# Designing a minibinder against a Curtobacterium NlpC/P60 protein

Our target is an NlpC/P60 domain-containing protein from Curtobacterium.

Target sequence: MAPAPSSPSKAAGAISYARGQLGEAYVLGGAGPTTWDCSGLVMMAYSSQGIATGGHNVVWQYNYFKSIGRLVPLSQRQPGDILFYSSNGTASGAYHDSIVTSYGTMVEAARPGVGVVERAIWLPNQLMPYVARPSGSL

Starting binder: DLFRRPLSDEELRRIVRLMREQFNLRGVPSDDALVRRLRREIERRGGGRIEEATEVFRRVFARRGYERVARRPDVSTLLQMISWVRMD

Computed backbone of the complex, before any changes:
Amino acid sequence: MAPAPSSPSKAAGAISYARGQLGEAYVLGGAGPTTWDCSGLVMMAYSSQGIATGGHNVVWQYNYFKSIGRLVPLSQRQPGDILFYSSNGTASGAYHDSIVTSYGTMVEAARPGVGVVERAIWLPNQLMPYVARPSGSL
Amino acid sequence: DLFRRPLSDEELRRIVRLMREQFNLRGVPSDDALVRRLRREIERRGGGRIEEATEVFRRVFARRGYERVARRPDVSTLLQMISWVRMD
Repeated sequence: MAPAPSSPSKAAGAISYARGQLGEAYVLGGAGPTTWDCSGLVMMAYSSQGIATGGHNVVWQYNYFKSIGRLVPLSQRQPGDILFYSSNGTASGAYHDSIVTSYGTMVEAARPGVGVVERAIWLPNQLMPYVARPSGSL
Repeated sequence: DLFRRPLSDEELRRIVRLMREQFNLRGVPSDDALVRRLRREIERRGGGRIEEATEVFRRVFARRGYERVARRPDVSTLLQMISWVRMD
């Protein structure tokens, strides 16, 4: 019997970490303990699970998972995957990311004045066609 | 689309204010003077396409010793600020 992949439990752990920050403020450059930006929340959520994300930058995170073969088509997204928003559909235009919590929802450090929230995935026309699946990075 | 229209002078001013606040910048001209310089540089490059505007922002802010602060703005950060200004 194959053990449950460490990926599902680590994805759940990253989501639990991000949900622990709900209501905390958005500050550019934030990576905890009480203020966050989008990539800082992603980075620290997966760092809590021992999984590298490529650094505290949206473009670095996308390119990291691309370089290790962990991009998955957007339509196949699962809880724990990282969503990427881009101004032009490519990594060079990536400007925001979040963690999927269900097919239609995400947790994110959204922007100044909004902070860390869990909400419906919005602006689908801005989503990159791939999500990153950090599982198995150990 | 958040990125298909040019930046207005009011949007430029809001981004300049965000840049100063987020990077704790000093020694630069007034906000109005900086907006006028940014507008001139953007127009010199053929108008207000977002890609050109973000490169102008990077160049203008890099030249003031902002490299010595903890973080330098990159294109991704500037696009994020544009999205904030436009998402009211």

Every structure and outcome we discuss is a computed prediction, and none has been measured.

## 1. Arg71 to His, Gln80 to Phe

Against the starting design, this variant is predicted to bind far worse. In binder helix 5, Gln80 hydrogen-bonds to the target's Tyr26 and rests against Tyr95. Phenylalanine touches both, plus Cys38 and His96, but cannot form that bond, so this site may need a polar group. His71 in helix 4, meanwhile, settles against the target's Gly29, which arginine only grazes, and could share the blame.

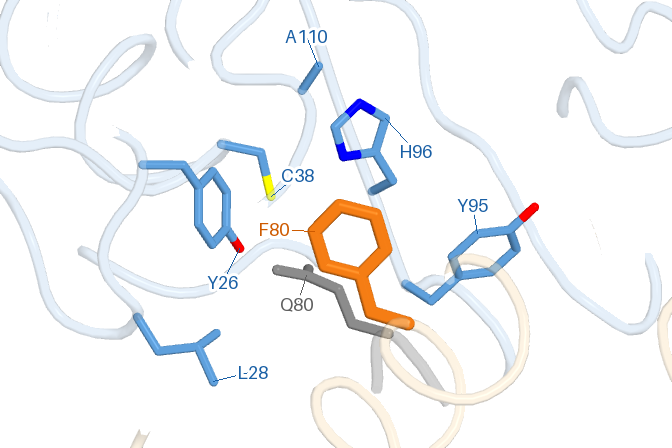
Gln80 to Phe near Tyr26, Cys38, Tyr95 and His96, with the old side chain gray, the new one orange and target residues blue. Each close-up shows one of several predicted models, with close polar atoms joined by dashes; some don't hold up in repeat predictions, and the text doesn't count them.

## 2. Leu79 to Phe, Ser83 to Asp

Our modelled verdict on these helix 5 substitutions is neutral for binding. Phe79 covers the same target residues as leucine: Ser87, Gly93 and Tyr95. Asp83 adds a hydrogen bond to Tyr95, while the binder's Gln80 trades its bond to Tyr26 for one to the Tyr95 backbone, and Asp1 releases the target's Gln126. Gains and losses may cancel, and the start remains our working design.

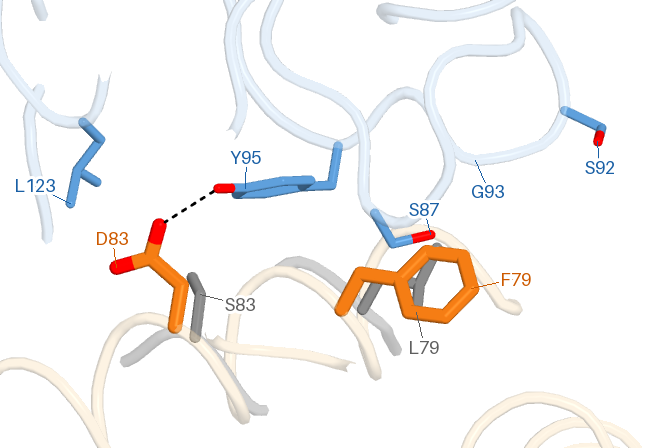
Leu79 to Phe and Ser83 to Asp, beside target Ser87, Gly93 and Tyr95.

## 3. Gln22 to His, Ser76 to Asp

This pair leaves predicted affinity about where it is. In helix 1, His22 lies against the target's Leu28, as glutamine does. In helix 5, Ser76 hydrogen-bonds to the backbone of target Ala94, whereas aspartate bonds to Asn57. One small polar residue seems able to stand in for another, but we keep neither substitution.

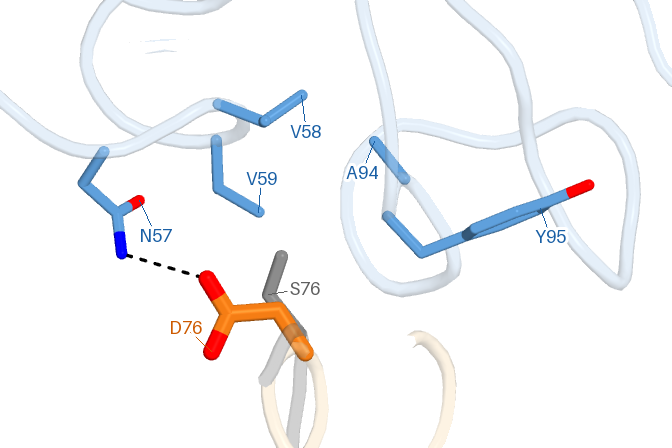
Ser76 to Asp, near target Asn57 and Ala94.

## 4. Phe3 to Tyr, Ser83 to Val

Here the computation points to a large impairment. Phe3, in the binder's N-terminal loop, nestles against the target's Ser87, Tyr95 and Gln126. Tyrosine loses Tyr95, perhaps because its hydroxyl shifts the ring, and neighboring Asp1 loses its bond to Gln126. Val83 still touches Tyr95, though its branched side chain is less suited to a helix. Either change could be responsible.

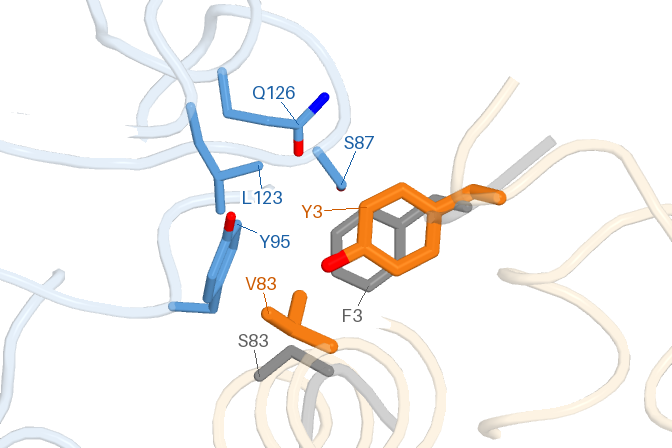
Phe3 to Tyr and Ser83 to Val, with target Ser87, Tyr95 and Gln126.

## 5. Leu2 to Met, Phe3 to Leu, Gln22 to Val

We drop this variant, which is expected to bind worse. Leu3 retains all three of phenylalanine's partners, but Met2 only brushes the target's Leu123, where leucine sits firmly, and the shorter Val22 hardly reaches target Leu28. All the new side chains are hydrophobic, so greasiness alone seems a poor replacement for fit.

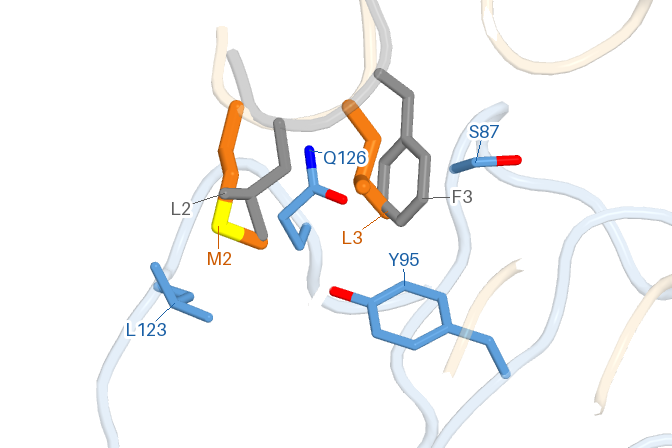
Leu2 to Met and Phe3 to Leu, near target Tyr95, Leu123 and Gln126.

## 6. Glu52 to Thr, Met87 to Leu

Compared with the working design, this variant is predicted to bind better, and we carry both substitutions forward. Near the end of helix 5, Met87 lies against the target's Arg111 and Trp122. Leucine keeps both and adds Leu123, so a branched, less flexible side chain may suit this largely hydrophobic patch. Position 52, in helix 3, has no lasting target contact either way. That makes Leu87 the likelier cause, though we never see it alone.

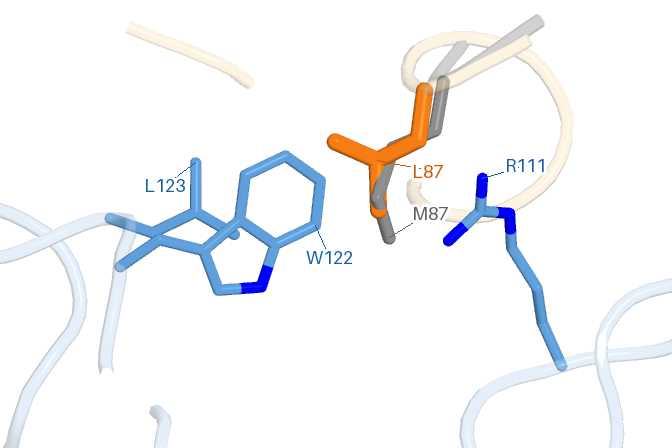
Met87 to Leu, beside target Arg111, Trp122 and Leu123.

## 7. Phe3 to Lys, Asp88 to Phe

The predicted effect is destabilizing for binding. Lys3 holds none of the aromatic ring's contacts. At the binder's C-terminus, Phe88 leans on the target's Arg111 and Trp122, but gives up aspartate's salt bridge to Arg111, and the binder's Leu87 loses Trp122. Both ends of the chain therefore surrender something plausibly useful.

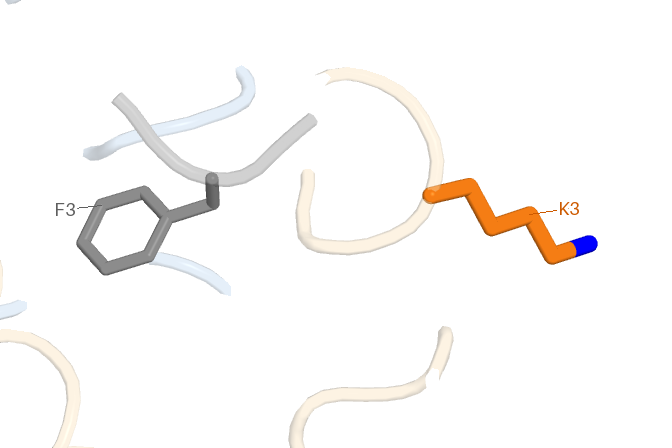
Phe3 to Lys, with the old binder laid onto the new pose and no target residue close enough to draw.

## 8. Phe3 to Leu, Arg71 to Tyr, Leu79 to Phe

Together, these sharply weaken modelled affinity. Leu3 now misses the target's Gln126, Phe79 keeps leucine's partners, and Tyr71 presses on target Leu28 and Gly29, where arginine merely skims Gly29. Recall that Phe79 appears in a neutral variant earlier, which turns suspicion toward the other two. Both rings tried at position 71 accompany large losses, so they may crowd that target loop.

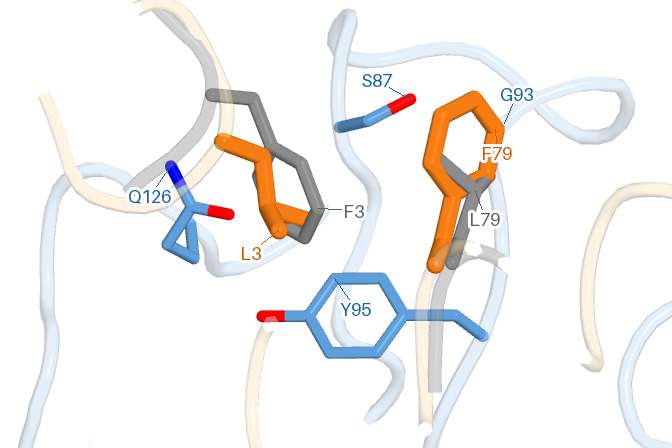
Phe3 to Leu and Leu79 to Phe, with target Ser87, Gly93, Tyr95 and Gln126.

## 9. Arg20 to Lys, Asn24 to Arg

This is a probable improvement in binding, and it becomes our working design. Yet neither position 20, in helix 1, nor position 24, in the following loop, touches the target steadily before or after. Elsewhere, the binder's Gln80 gains a hydrogen bond to the Tyr95 backbone and its Trp84 loses Leu28. That same bond also appears in variants that fare worse, so the contacts do not explain this gain.

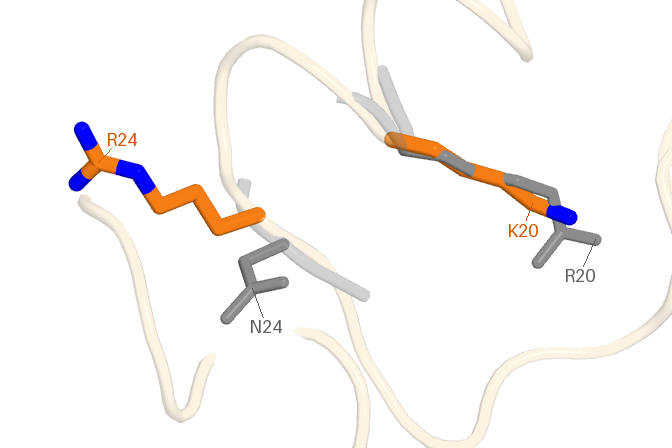
Arg20 to Lys and Asn24 to Arg, with no target residue close enough to draw.

## 10. Asp74 to Leu, Trp84 to Met

We set this one aside, as it is predicted to bind worse. Asp74, in the loop before helix 5, hydrogen-bonds to the target's Asn57, which leucine cannot do. The binder's Ser76 takes over Asn57 but abandons Ala94. Within the helix, Trp84 spans target Tyr26, Arg111 and Pro112, and the slimmer methionine loses Arg111. Both the polar link and the broad ring probably matter, but we cannot separate them.

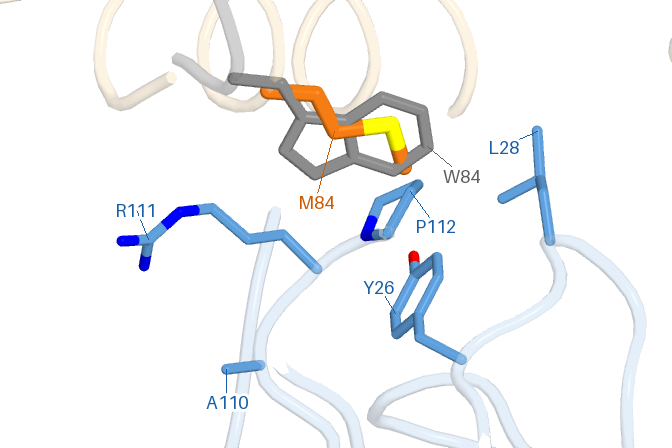
Trp84 to Met, near target Tyr26, Arg111 and Pro112.

## 11. Leu2 to Ser, Ser76 to Trp

Relative to the working design, computed binding is far worse. Ser2 loses leucine's contact, which by now is with the target's Gln126. Trp76 reaches target Asn57, Val58 and Tyr95, but serine's bond to Ala94 disappears, along with hydrogen bonds from the binder's Asp1, Asp74 and Gln80. Since aspartate appears tolerated at position 76, bulk is a likely problem here.

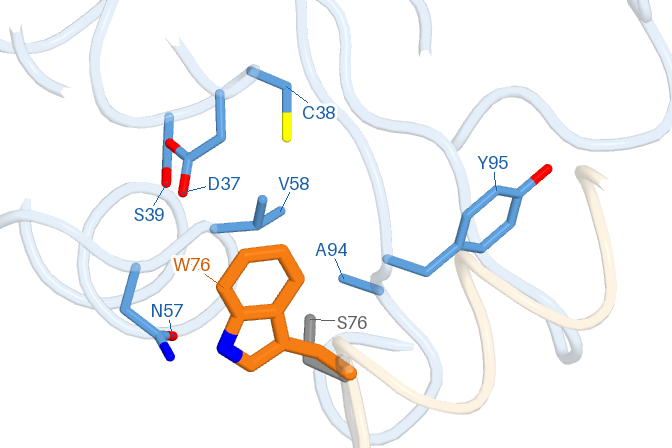
Ser76 to Trp, among target Asn57, Val58, Ala94 and Tyr95.

## 12. Phe3 to Arg, Ser83 to Asn, Leu87 to Ile

The prediction is strongly destabilizing for binding. Arg3 hydrogen-bonds to the backbone of the target's Ser87 and touches Asn88, but leaves Tyr95 and Gln126. Asn83 stays on Tyr95. The binder's Ile87 contacts target Arg111 and Trp122, whereas leucine in the working design holds Trp122 and Leu123. The new hydrogen bond apparently cannot repay the lost hydrophobic packing.

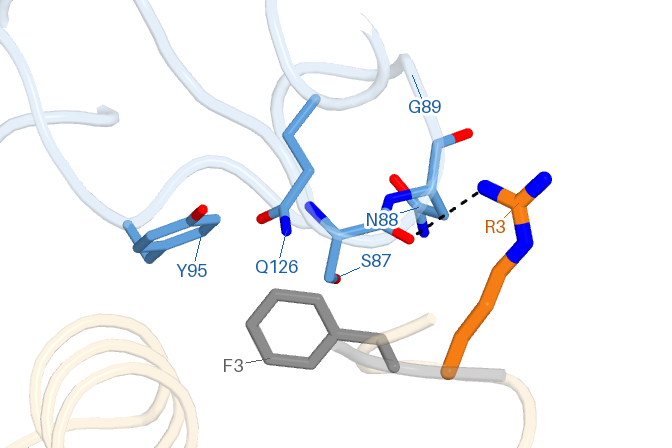
Phe3 to Arg, near target Ser87, Asn88, Tyr95 and Gln126.

## 13. Glu21 to Arg, Val85 to Leu

Expected affinity is essentially unchanged, so the working design stands. Neither position 21 in helix 1 nor position 85 in helix 5 engages the target, with the old side chain or the new. Other contacts shuffle: the binder's Asp88 gains a salt bridge to Arg111, and Trp84 picks up Leu28 as Thr77 lets it go. These shifts seem to balance.

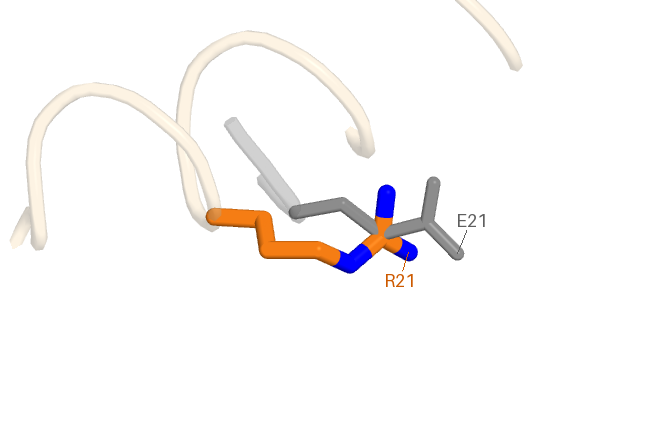
Glu21 to Arg, with no target residue close enough to draw.

## 14. Phe3 to Arg, Leu79 to Tyr, Ser83 to Met

The model suggests a severe impairment. Arg3 again bonds to the backbone of target Ser87 and again loses Tyr95. Tyr79 keeps leucine's partners, and Met83 extends from Tyr95 to Gln126. Meanwhile, the binder's Asp1 and Leu2 both lose Gln126, and Ser76 loses its bond to Ala94. Larger side chains around Tyr95 may be displacing their neighbors.

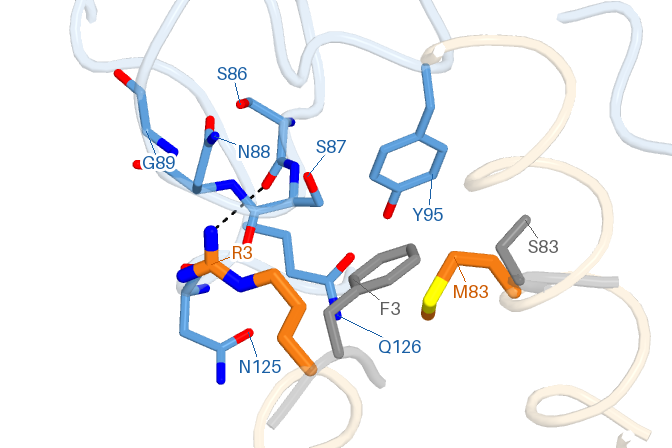
Phe3 to Arg and Ser83 to Met, with target Ser87, Tyr95 and Gln126.

## 15. Asp31 to Thr, Pro73 to Leu, Met81 to Phe

We keep this variant, which is predicted to bind better, as our working design. In helix 5, Met81 only grazes the target's Leu28, while phenylalanine sits firmly against it, and the binder's Thr77 loses that contact. A flat ring is a plausible cover for this leucine. Position 31 in helix 2 and position 73 in a loop make no steady target contacts, but either could contribute through the binder's shape.

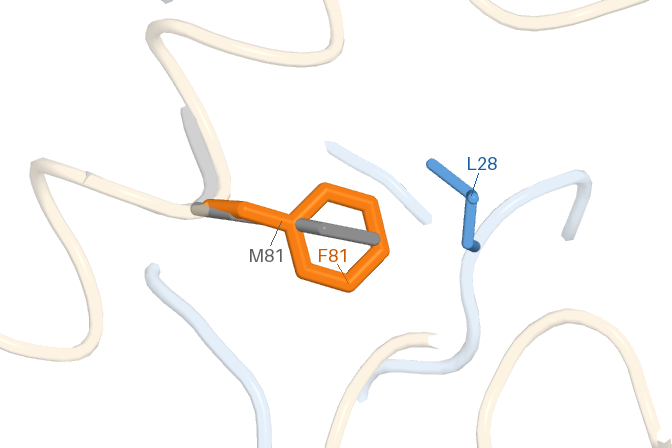
Met81 to Phe, beside target Leu28.

## 16. Phe3 to Val, Gln22 to Lys, Phe23 to Tyr

Against the working design, predicted binding is far worse. The small Val3 retains only target Ser87. In helix 1, Gln22 both touches target Leu28 and hydrogen-bonds to its backbone, and lysine gives up both for Pro112. Tyr23 stays on Leu28, as phenylalanine does. The binder's Leu87 also loses Trp122 and Leu123, so the damage appears to be spread across several sites.

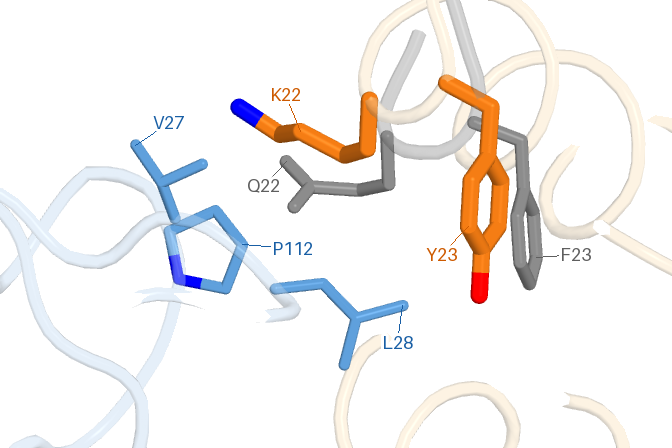
Gln22 to Lys and Phe23 to Tyr, near target Val27, Leu28 and Pro112.

## What this target wants from a binder

Our best design comes from variant 15 and carries Lys20, Arg24, Thr31, Thr52, Leu73, Phe81 and Leu87. It is predicted to bind far better than the start, with a confidently modelled interface.

Final binder: DLFRRPLSDEELRRIVRLMKEQFRLRGVPSTDALVRRLRREIERRGGGRIETATEVFRRVFARRGYERVARRLDVSTLLQFISWVRLD

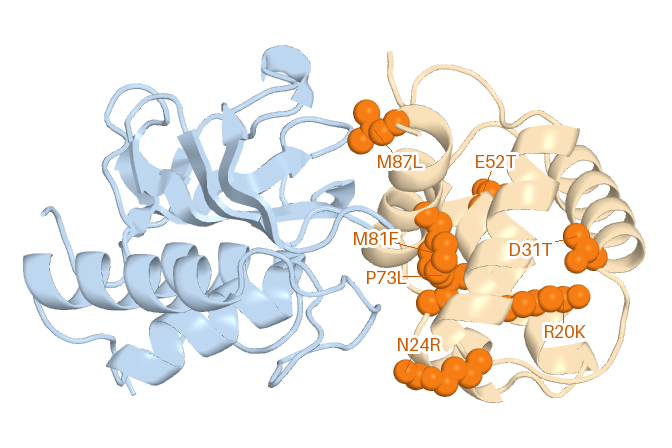
The final complex, with the target pale blue, the binder pale orange and side chains that differ from the start as orange spheres.

The predictions favor an interface carried by helix 5, with support from helix 1 and the N-terminal loop. Around the target's Tyr95, they favor Phe3, hydrophobic Leu79 and a small polar residue at 83, with Leu2 on neighboring Gln126. Every variant that replaces Phe3 fares worse, although each also changes something else.

The target's Leu28 is best covered by the binder's Gln22, Phe23 and Phe81. The broad ring of Trp84 spans target Tyr26, Arg111 and Pro112, and Leu87 fits against Trp122 and Leu123. Among this packing, the predictions favor polar side chains at three binder positions: Asp74 for Asn57, Ser76 for the Ala94 backbone, and Gln80 for Tyr26.

They argue against rings at 71, bulk at 76, and trading those hydrogen bonds for hydrophobic contact. Since substitutions always come in groups, these preferences remain inferences, and part of the predicted gain comes from positions with no steady contact to the target.